Stepwise mutation of a nanobody against redox-active disulfide protein 2

The target was bacterial redox-active disulfide protein 2, represented by the sequence: MEKIQVYGTGCASCEKLFNLARQAVQELGVDIEVEKIEDLNAMALAGVMRTPGLAFDGRVVLQGKLPTLSTLKNWIQQEHRC

The starting binder was a nanobody of 121 residues: QVQLVESGGGLVQAGGSLRLSCAASGFTVSDAATHWYRQAPGKEREWVAAIFIGESGGHYADSVKGRFTISRDNAKNTVYLQMNSLKPEDTAVYYCNVIRRIGYYGRGSYWGQGTQVTVSA

Co-folded model of the target and the binder:
């Protein structure tokens, strides 16, 4: 896995998810880019129906709610494990 | 069967108003995200507005912000685009696009056939 996408704009939960994703990547020490995507056309193409949205290499794994940091770290490790 | 029928287009003078409708059948509009797009002849399709599940307000392209309003009427199972202060640059075919959950496994993207909006100077 190379990228995590955080979809959303104009909401507190959207900013919180972005910060959680960055914190999780930093704490795991993995080389993963965290992108914030605010473009609504991009959200439609990704199939986002609720904000915030979370995706791993473009695959939406969560939308409309926030994971715990622990849960997010576990999901990242499952996708990144070697 | 999912169907989307756009209506409300027509010819209007600059400064005028139109309300577009996207009438849905086969699913409930409150359980889907709805987007409006437009495409002028010879141009790429342009995103215009969206309303997500659980939202009462919409999101807008900068070119239409303050002039257009997206809304949902759950009783009529319809999404509207109220277009005010229309300009010749707004001339296009307008399409509604719905993103909805399909069963347990997937998401579907559905398009209407479009409605023509023509704004004369």
């Amino acid at each position: 896995m190379e990228k995590i996408q955080v979809y959303g704009t104009g909401c507190a939960s959207c900013e919180k998810l972005f910060n959680l994703a960055r914190q999780a990547v930093q704490e795991l020490g993995v080389d993963i880019e965290v992108e914030k995507i605010e473009d609504l056309n991009a959200m439609a193409l990704a199939g986002v129906m609720r904000t915030p949205g979370l995706a791993f290499d473009g695959r939406v794994v969560l939308q409309g709610k926030l994971p715990t940091l622990s849960t997010l770290k576990n999901w990242i490790q499952q996708e990144h494990r070697c | 069967q999912v169907q989307l029928v756009e209506s409300g287009g027509g010819l209007v003078q600059a400064g005028g108003s139109l309300r577009l409708s996207c009438a849905a059948s086969g699913f409930t509009v409150s359980d889907a995200a709805t987007h409006w797009y437009r495409q002028a002849p010879g141009k790429e399709r342009e995103w215009v507005a969206a309303i997500f599940i659980g939202e009462s307000g919409g999101h807008y392209a900068d070119s239409v912000k303050g002039r257009f309003t997206i809304s949902r009427d759950n009783a009529k199972n319809t999404v509207y685009l109220q277009m005010n202060s229309l300009k010749p640059e707004d001339t296009a075919v307008y399409y509604c696009n719905v993103i909805r959950r399909i069963g347990y496994y997937g998401r579907g993207s559905y398009w209407g056939q479009g409605t023509q909006v023509t704004v004369s100077a």

The site comprised target residues Leu40, Asn41, Met43 and Ala44 on a helix, Thr9 and Gly47 to Thr51 in loops, and Gln63 on a strand. The nanobody met it with its three complementarity-determining regions (CDRs) and two framework residues: Tyr37 hydrogen-bonded to target Asn41, and Trp47 rested against target Leu40. Numbering is sequential along each chain and follows no antibody scheme. All structures and changes in binding came from computation, not from measurement. Each step mutated the best design so far, called the current lead.

Step 1. Binder isoleucine 53 was mutated to valine. This CDR2 residue lay against target Met49 and Arg50 and shared a backbone hydrogen bond with Met49. The prediction was that the variant may well bind less tightly than the current lead, and it was discarded. Val53 kept all these contacts, so they did not explain the loss, although a shorter side chain may have fitted less closely.

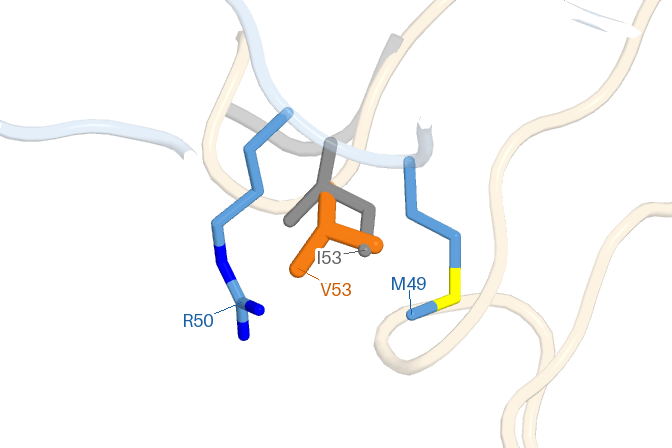
Isoleucine 53 to valine beside target Met49 and Arg50, with the old side chain in gray, the new one in orange and target residues in blue. Here and below, any dashes link polar atoms that lie close in one sampled model; the discussion ignores those that don't recur across predictions.

Step 2. Four binder mutations were combined: alanine 33 to phenylalanine, alanine 50 to isoleucine, phenylalanine 52 to tryptophan and arginine 100 to glycine. Ala33 in CDR1 touched target Met49, and Phe52 in CDR2 covered target Leu40, Met43, Met49 and Thr51. Ala50 in CDR2 and Arg100 in CDR3 grazed target Leu40 and Met49, respectively. Against the current lead, the variant likely lost heavily on predicted binding and was dropped. It could not be placed reliably on the target. Three larger side chains may have crowded the interface, but none was tested alone.

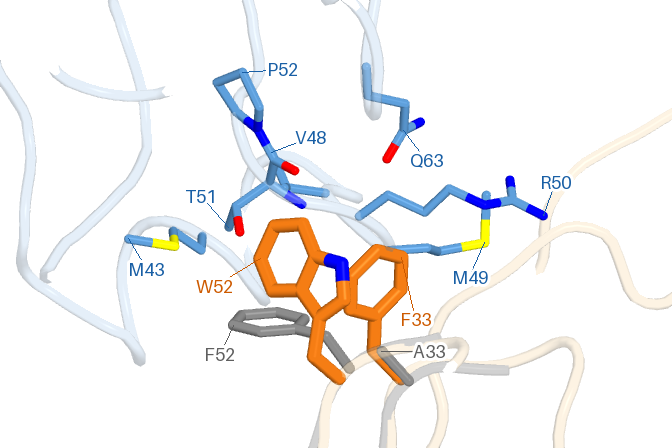
Phenylalanine 52 to tryptophan and alanine 33 to phenylalanine, laid onto the earlier pose near target Met43, Met49 and Thr51.

Step 3. Binder isoleucine 53, the neighbour of target Met49 and Arg50, was mutated to alanine. The modelled interface was likely worse than that of the current lead, and isoleucine stayed. Ala53 retained the backbone bond and the Arg50 contact but no longer packed against Met49. Elsewhere, binder His59 reached target Thr9 and binder Arg101 reached target Met49, while binder Arg107 lost its packing against target Gly47. Together with step 1, this suggested that the full hydrophobic side chain of isoleucine mattered.

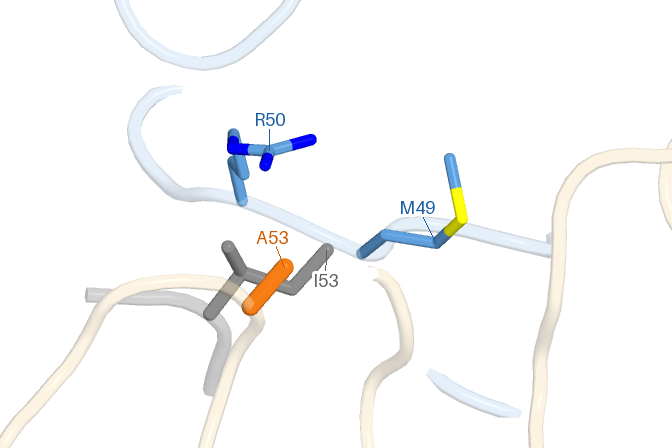
Isoleucine 53 to alanine beside target Met49 and Arg50.

Step 4. Binder threonine 34 to methionine was paired with isoleucine 53 to alanine. Thr34 in CDR1 had no stable target contact, whereas Ile53 met target Met49 and Arg50. By prediction, this variant may well bind far less tightly than the current lead, so it was set aside. No dependable binding geometry emerged. Since Ala53 alone had cost less, Met34 probably added to the damage, perhaps by disturbing CDR1.

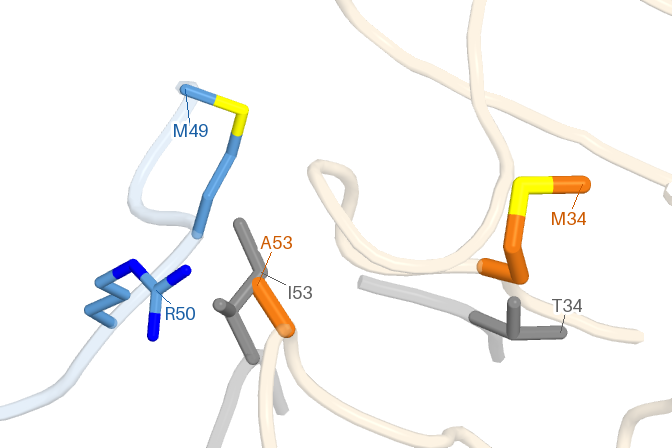
Isoleucine 53 to alanine and threonine 34 to methionine, with target Met49 and Arg50.

Step 5. The binder received alanine 50 to valine, phenylalanine 52 to leucine, isoleucine 99 to leucine and arginine 100 to valine. Ala50 and Arg100 made marginal contacts, Phe52 spanned the target helix and loop, and Ile99 in CDR3 touched target Ala44, Gly47 and Met49. The combination likely lost to the current lead on computed binding and was not kept. The nanobody shifted, bringing Leu52 against target Asn41 and Leu45, and Leu99 against target Leu40, Met43, Ala44 and Met49. All the new residues were hydrophobic, which suggested that shape mattered as well as chemical class.

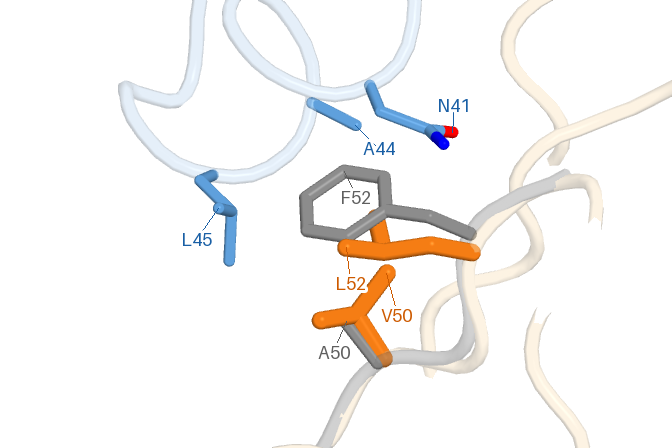
Phenylalanine 52 to leucine and alanine 50 to valine near target Asn41, Ala44 and Leu45, with the old binder laid onto the new pose.

Step 6. Binder isoleucine 53 to alanine was combined with serine 56 to aspartate, glycine 58 to threonine and arginine 101 to leucine. Ile53 lay on target Met49 and Arg50, Ser56 and Gly58 in CDR2 had no steady partner, and Arg101 in CDR3 brushed Met49. The predicted interface was likely far worse than that of the current lead, which was retained. No trustworthy complex was obtained, and the loss beyond that of Ala53 alone could not be assigned to one mutation.

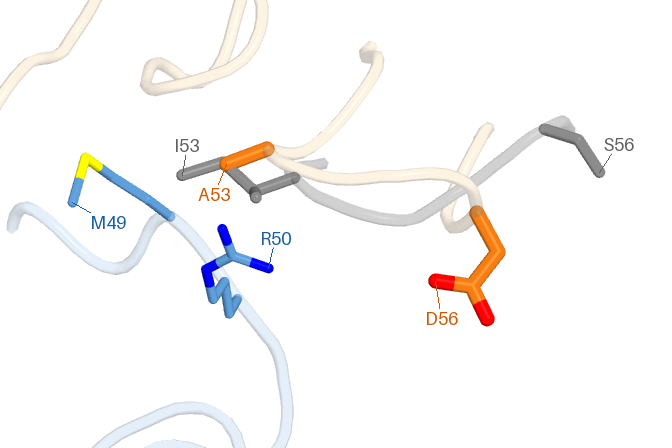
Isoleucine 53 to alanine and serine 56 to aspartate, with target Met49 and Arg50.

Step 7. Binder alanine 33, which touched target Met49, was mutated to valine. Taken alone, the mutation may well weaken predicted binding, and it was rejected. Val33 reached target Ala44 as well as Met49, and binder Glu55 hydrogen-bonded to target Thr51. However, binder His35 exchanged target Ala44 for Leu40 and Asn41, and binder Ile99 lost target Gly47. The branched side chain appeared to gain its contact by displacing its neighbours.

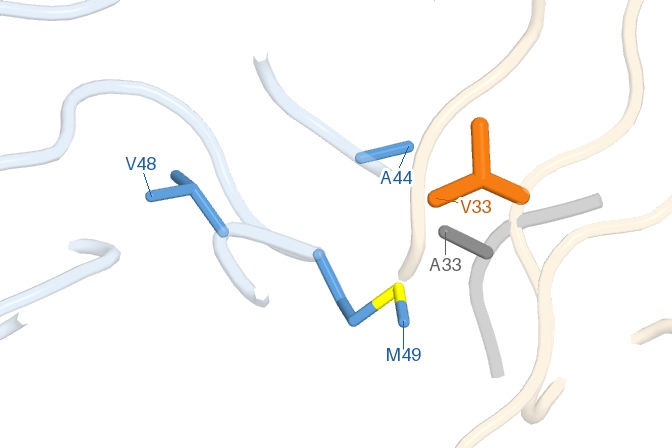
Alanine 33 to valine beside target Ala44, Val48 and Met49.

Step 8. Binder phenylalanine 52 was mutated to leucine and histidine 59 to isoleucine. Both CDR2 residues touched target Leu40, and Phe52 also reached target Met43, Met49 and Thr51. Against the current lead, the pair likely lost on modelled binding and was discarded. Ile59 kept Leu40, but Leu52 held only Met49. Reduced hydrophobic coverage was a plausible cause, although the two mutations were not separated.

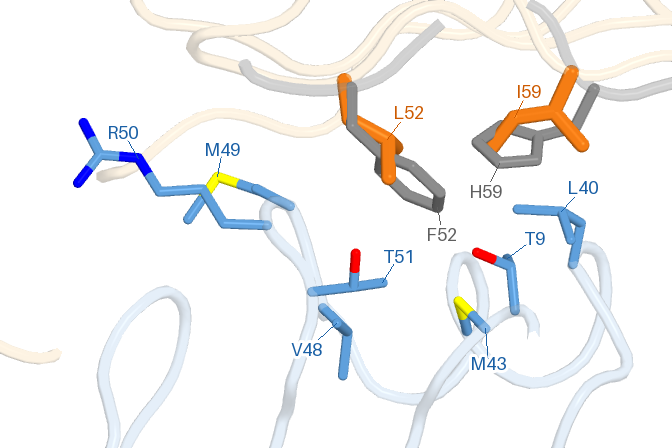
Phenylalanine 52 to leucine and histidine 59 to isoleucine near target Leu40, Met43, Met49 and Thr51.

Step 9. In binder CDR3, asparagine 97 was mutated to glutamate and arginine 107 to serine. Asn97 grazed target Ala44, while Arg107 touched target Gly47, Met49 and Val60 and hydrogen-bonded to the Gly47 backbone. The computed interface was likely about equal to that of the current lead, which stayed in place. Both new residues made only glancing contacts, so the arginine may have contributed less than its interactions implied.

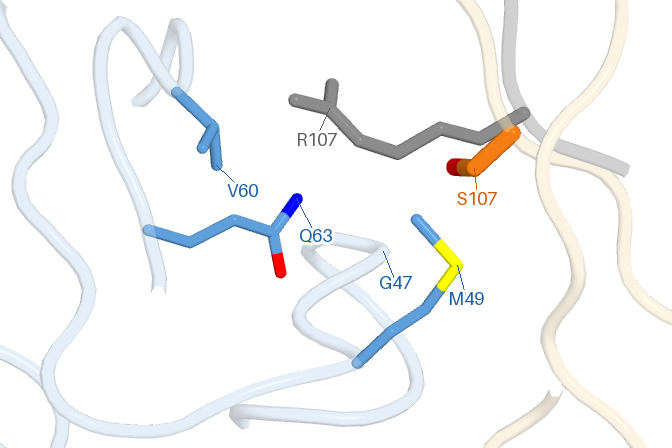
Arginine 107 to serine near target Gly47, Met49, Val60 and Gln63.

Step 10. Binder arginine 101 was mutated to glutamate and arginine 107 to glutamine. The former brushed target Met49, and the latter lay across target Gly47, Met49 and Val60. The prediction was that this variant may well bind more tightly, and it became the current lead. Glu101 settled against Met49, Gln107 kept contact with Gly47, and binder His59 reached target Thr9. Less positive charge near target Arg50 may have helped, though neither mutation could be credited alone.

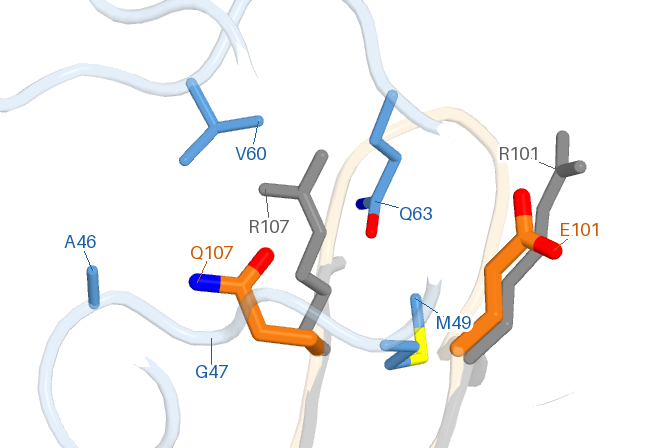
Arginine 107 to glutamine and arginine 101 to glutamate near target Gly47, Met49, Val60 and Gln63.

Step 11. Binder glycine 106, a CDR3 residue without a stable target contact, was mutated to leucine. It likely tied with the current lead on predicted binding and was not adopted. Although binder Gln107 gained contact with target Met49, Leu106 found no partner, which probably explained why the added bulk achieved little.

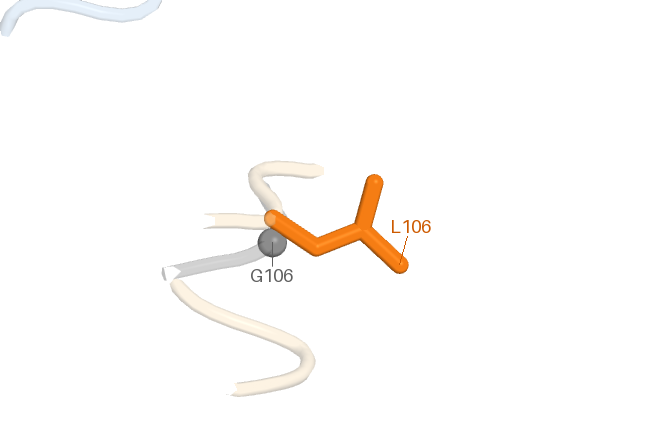
Glycine 106 to leucine, with no target residue near enough to be drawn.

Step 12. Binder histidine 35, which rested on target Ala44 from CDR1, was mutated to valine. The modelled interface was likely much worse than that of the current lead, and histidine was kept. The nanobody had no well-defined placement. A short aliphatic side chain may have failed to reach the target helix.

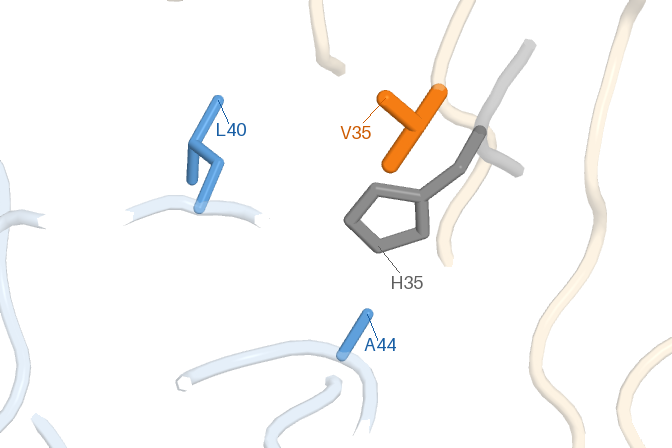
Histidine 35 to valine beside target Leu40 and Ala44.

Step 13. Binder histidine 35 to valine was paired with isoleucine 53 to aspartate, altering the residues against target Ala44 and against target Met49 and Arg50. By computation, the variant may well bind far less tightly than the current lead, and it was dropped. Again no reliable complex resulted. Val35 alone had already had this effect, so the role of Asp53 remained unknown.

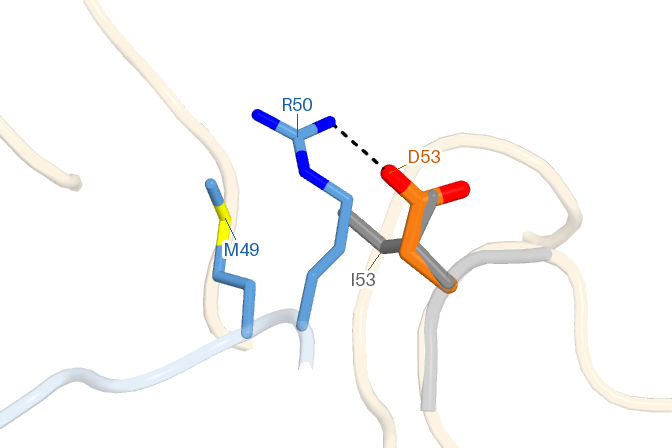
Isoleucine 53 to aspartate beside target Met49 and Arg50.

Step 14. Binder isoleucine 99, in contact with target Ala44, Gly47 and Met49, was mutated to serine. Against the current lead, it likely lost by a wide margin on predicted binding and was rejected. Its position on the target was uncertain. A small polar side chain presumably left this largely nonpolar patch uncovered.

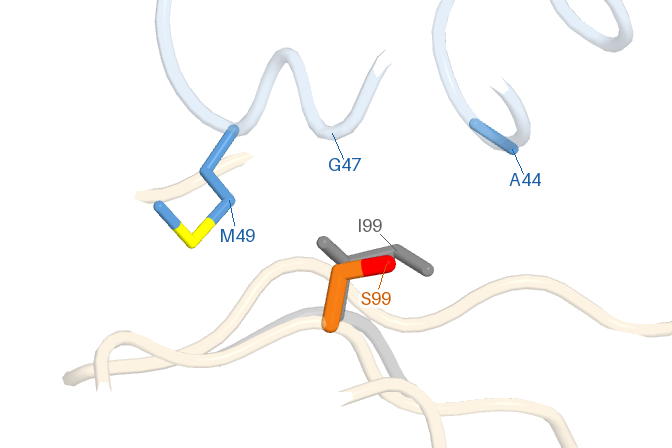
Isoleucine 99 to serine beside target Ala44, Gly47 and Met49.

Step 15. Binder serine 56, which made no lasting target contact, was mutated to aspartate. The predicted interface likely matched that of the current lead, and serine stayed. Asp56 also had no steady partner, though binder Gln107 gained target Met49. This tolerance suggested that Asp56 had not driven the loss in step 6.

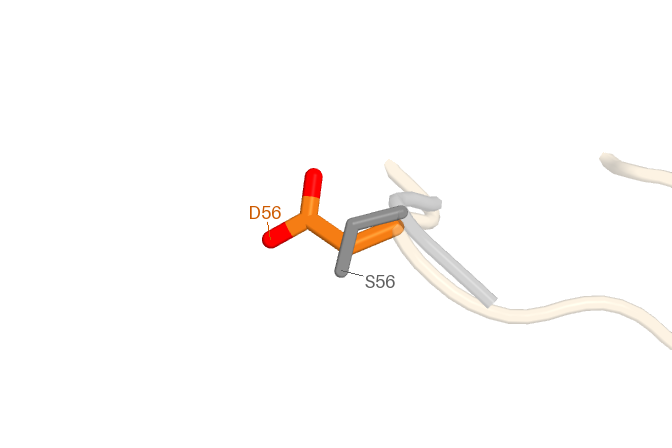
Serine 56 to aspartate, with no target residue close enough to appear.

Step 16. Binder asparagine 97, at the edge of contact with target Ala44, was mutated to tyrosine. Taken alone, the mutation may well tighten predicted binding, and it was carried forward. Tyr97 packed against Ala44. Binder Glu101 also formed a salt bridge with target Arg50, while binder Gln107 hydrogen-bonded to the target Gly47 backbone and touched Met49. The larger side chain probably filled a gap and helped seat CDR3.

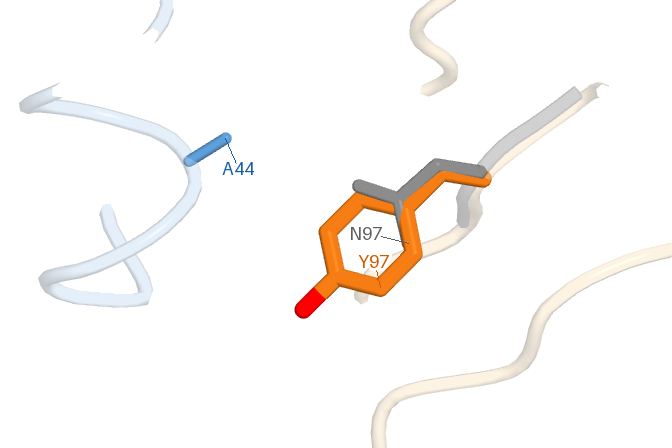
Asparagine 97 to tyrosine beside target Ala44.

Step 17. The binder received histidine 35 to tryptophan, phenylalanine 52 to leucine, tyrosine 97 to methionine and isoleucine 99 to tryptophan. His35, Tyr97 and Ile99 all touched target Ala44, and Phe52 covered target Leu40, Met43, Met49 and Thr51. The combination likely won on computed binding and replaced the current lead. Trp35 hydrogen-bonded to the backbone of target Leu40 and covered Met43 and Ala44. Trp99 bonded to the backbone of target Ala44 while keeping the isoleucine's contacts. Met97 stayed on Ala44, and Leu52 held Leu40 and Met49. Binder Ala50 also closed on Leu40, and binder Gln107 hydrogen-bonded to target Gln63. Tryptophan offers a broad nonpolar face and a donor for backbone carbonyls, which may have offset the smaller Leu52, but no mutation was isolated.

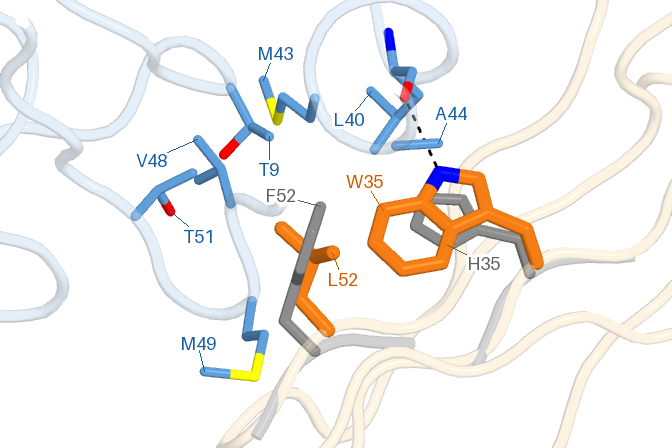
Phenylalanine 52 to leucine and histidine 35 to tryptophan near target Leu40, Met43, Ala44 and Met49.

Step 18. Binder leucine 52, lying against target Leu40 and Met49, was mutated to glutamine. The modelled interface was likely far worse than that of the current lead, and leucine was retained. Gln52 kept both contacts and added a hydrogen bond to the target Val48 backbone. That bond probably did not repay the cost of burying a polar amide among hydrophobic side chains.

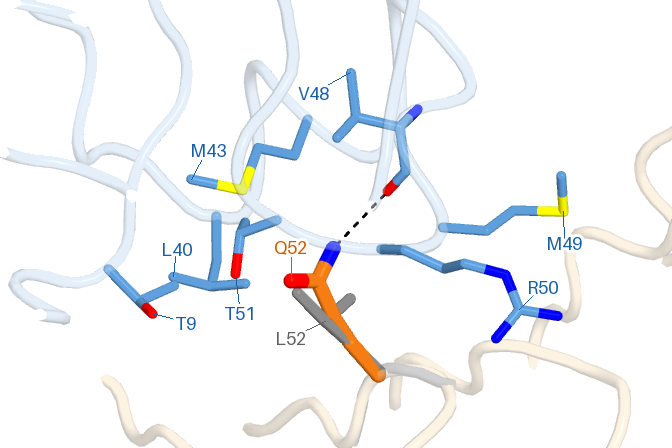
Leucine 52 to glutamine near target Leu40, Val48 and Met49.

The best design was that of step 17, which was predicted to bind far better than the starting nanobody and had a confidently modelled interface. It carried Trp35, Leu52, Met97, Trp99, Glu101 and Gln107.

Its sequence was: QVQLVESGGGLVQAGGSLRLSCAASGFTVSDAATWWYRQAPGKEREWVAAILIGESGGHYADSVKGRFTISRDNAKNTVYLQMNSLKPEDTAVYYCMVWREIGYYGQGSYWGQGTQVTVSA

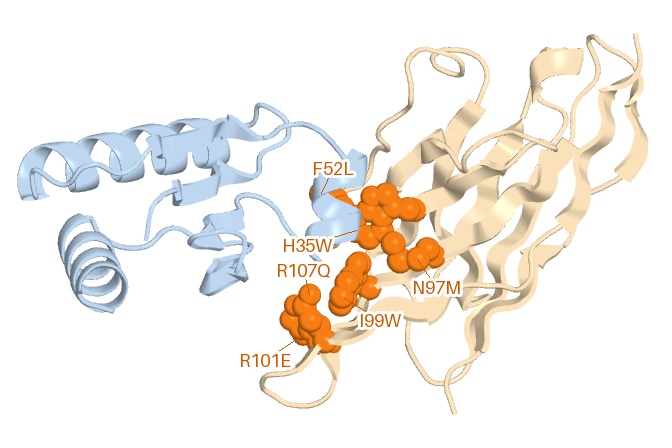
The final complex, with the target in pale blue, the binder in pale orange and side chains that differ from the start as orange spheres.

Overall, the predictions favored a binder that covered target Leu40, Met43, Ala44 and Met49 with closely fitting nonpolar side chains. The preferred combination placed tryptophans at binder positions 35 and 99, each bonded to the target backbone, with a hydrophobic residue at 52 and one large enough at 97 to pack against target Ala44. Isoleucine was preferred at 53 and alanine at 33. Around this core, binder Glu101 paired with target Arg50, and binder Gln107 bonded to target Gly47 and Gln63. Binder Tyr37 and Trp47 also met the target helix, though neither was varied. The predictions disfavored shortening binder residues 35 or 53, enlarging 33, and placing a polar residue such as glutamine at 52 or serine at 99. The mutations at 56 and 106, which had no steady target contact, brought no expected gain.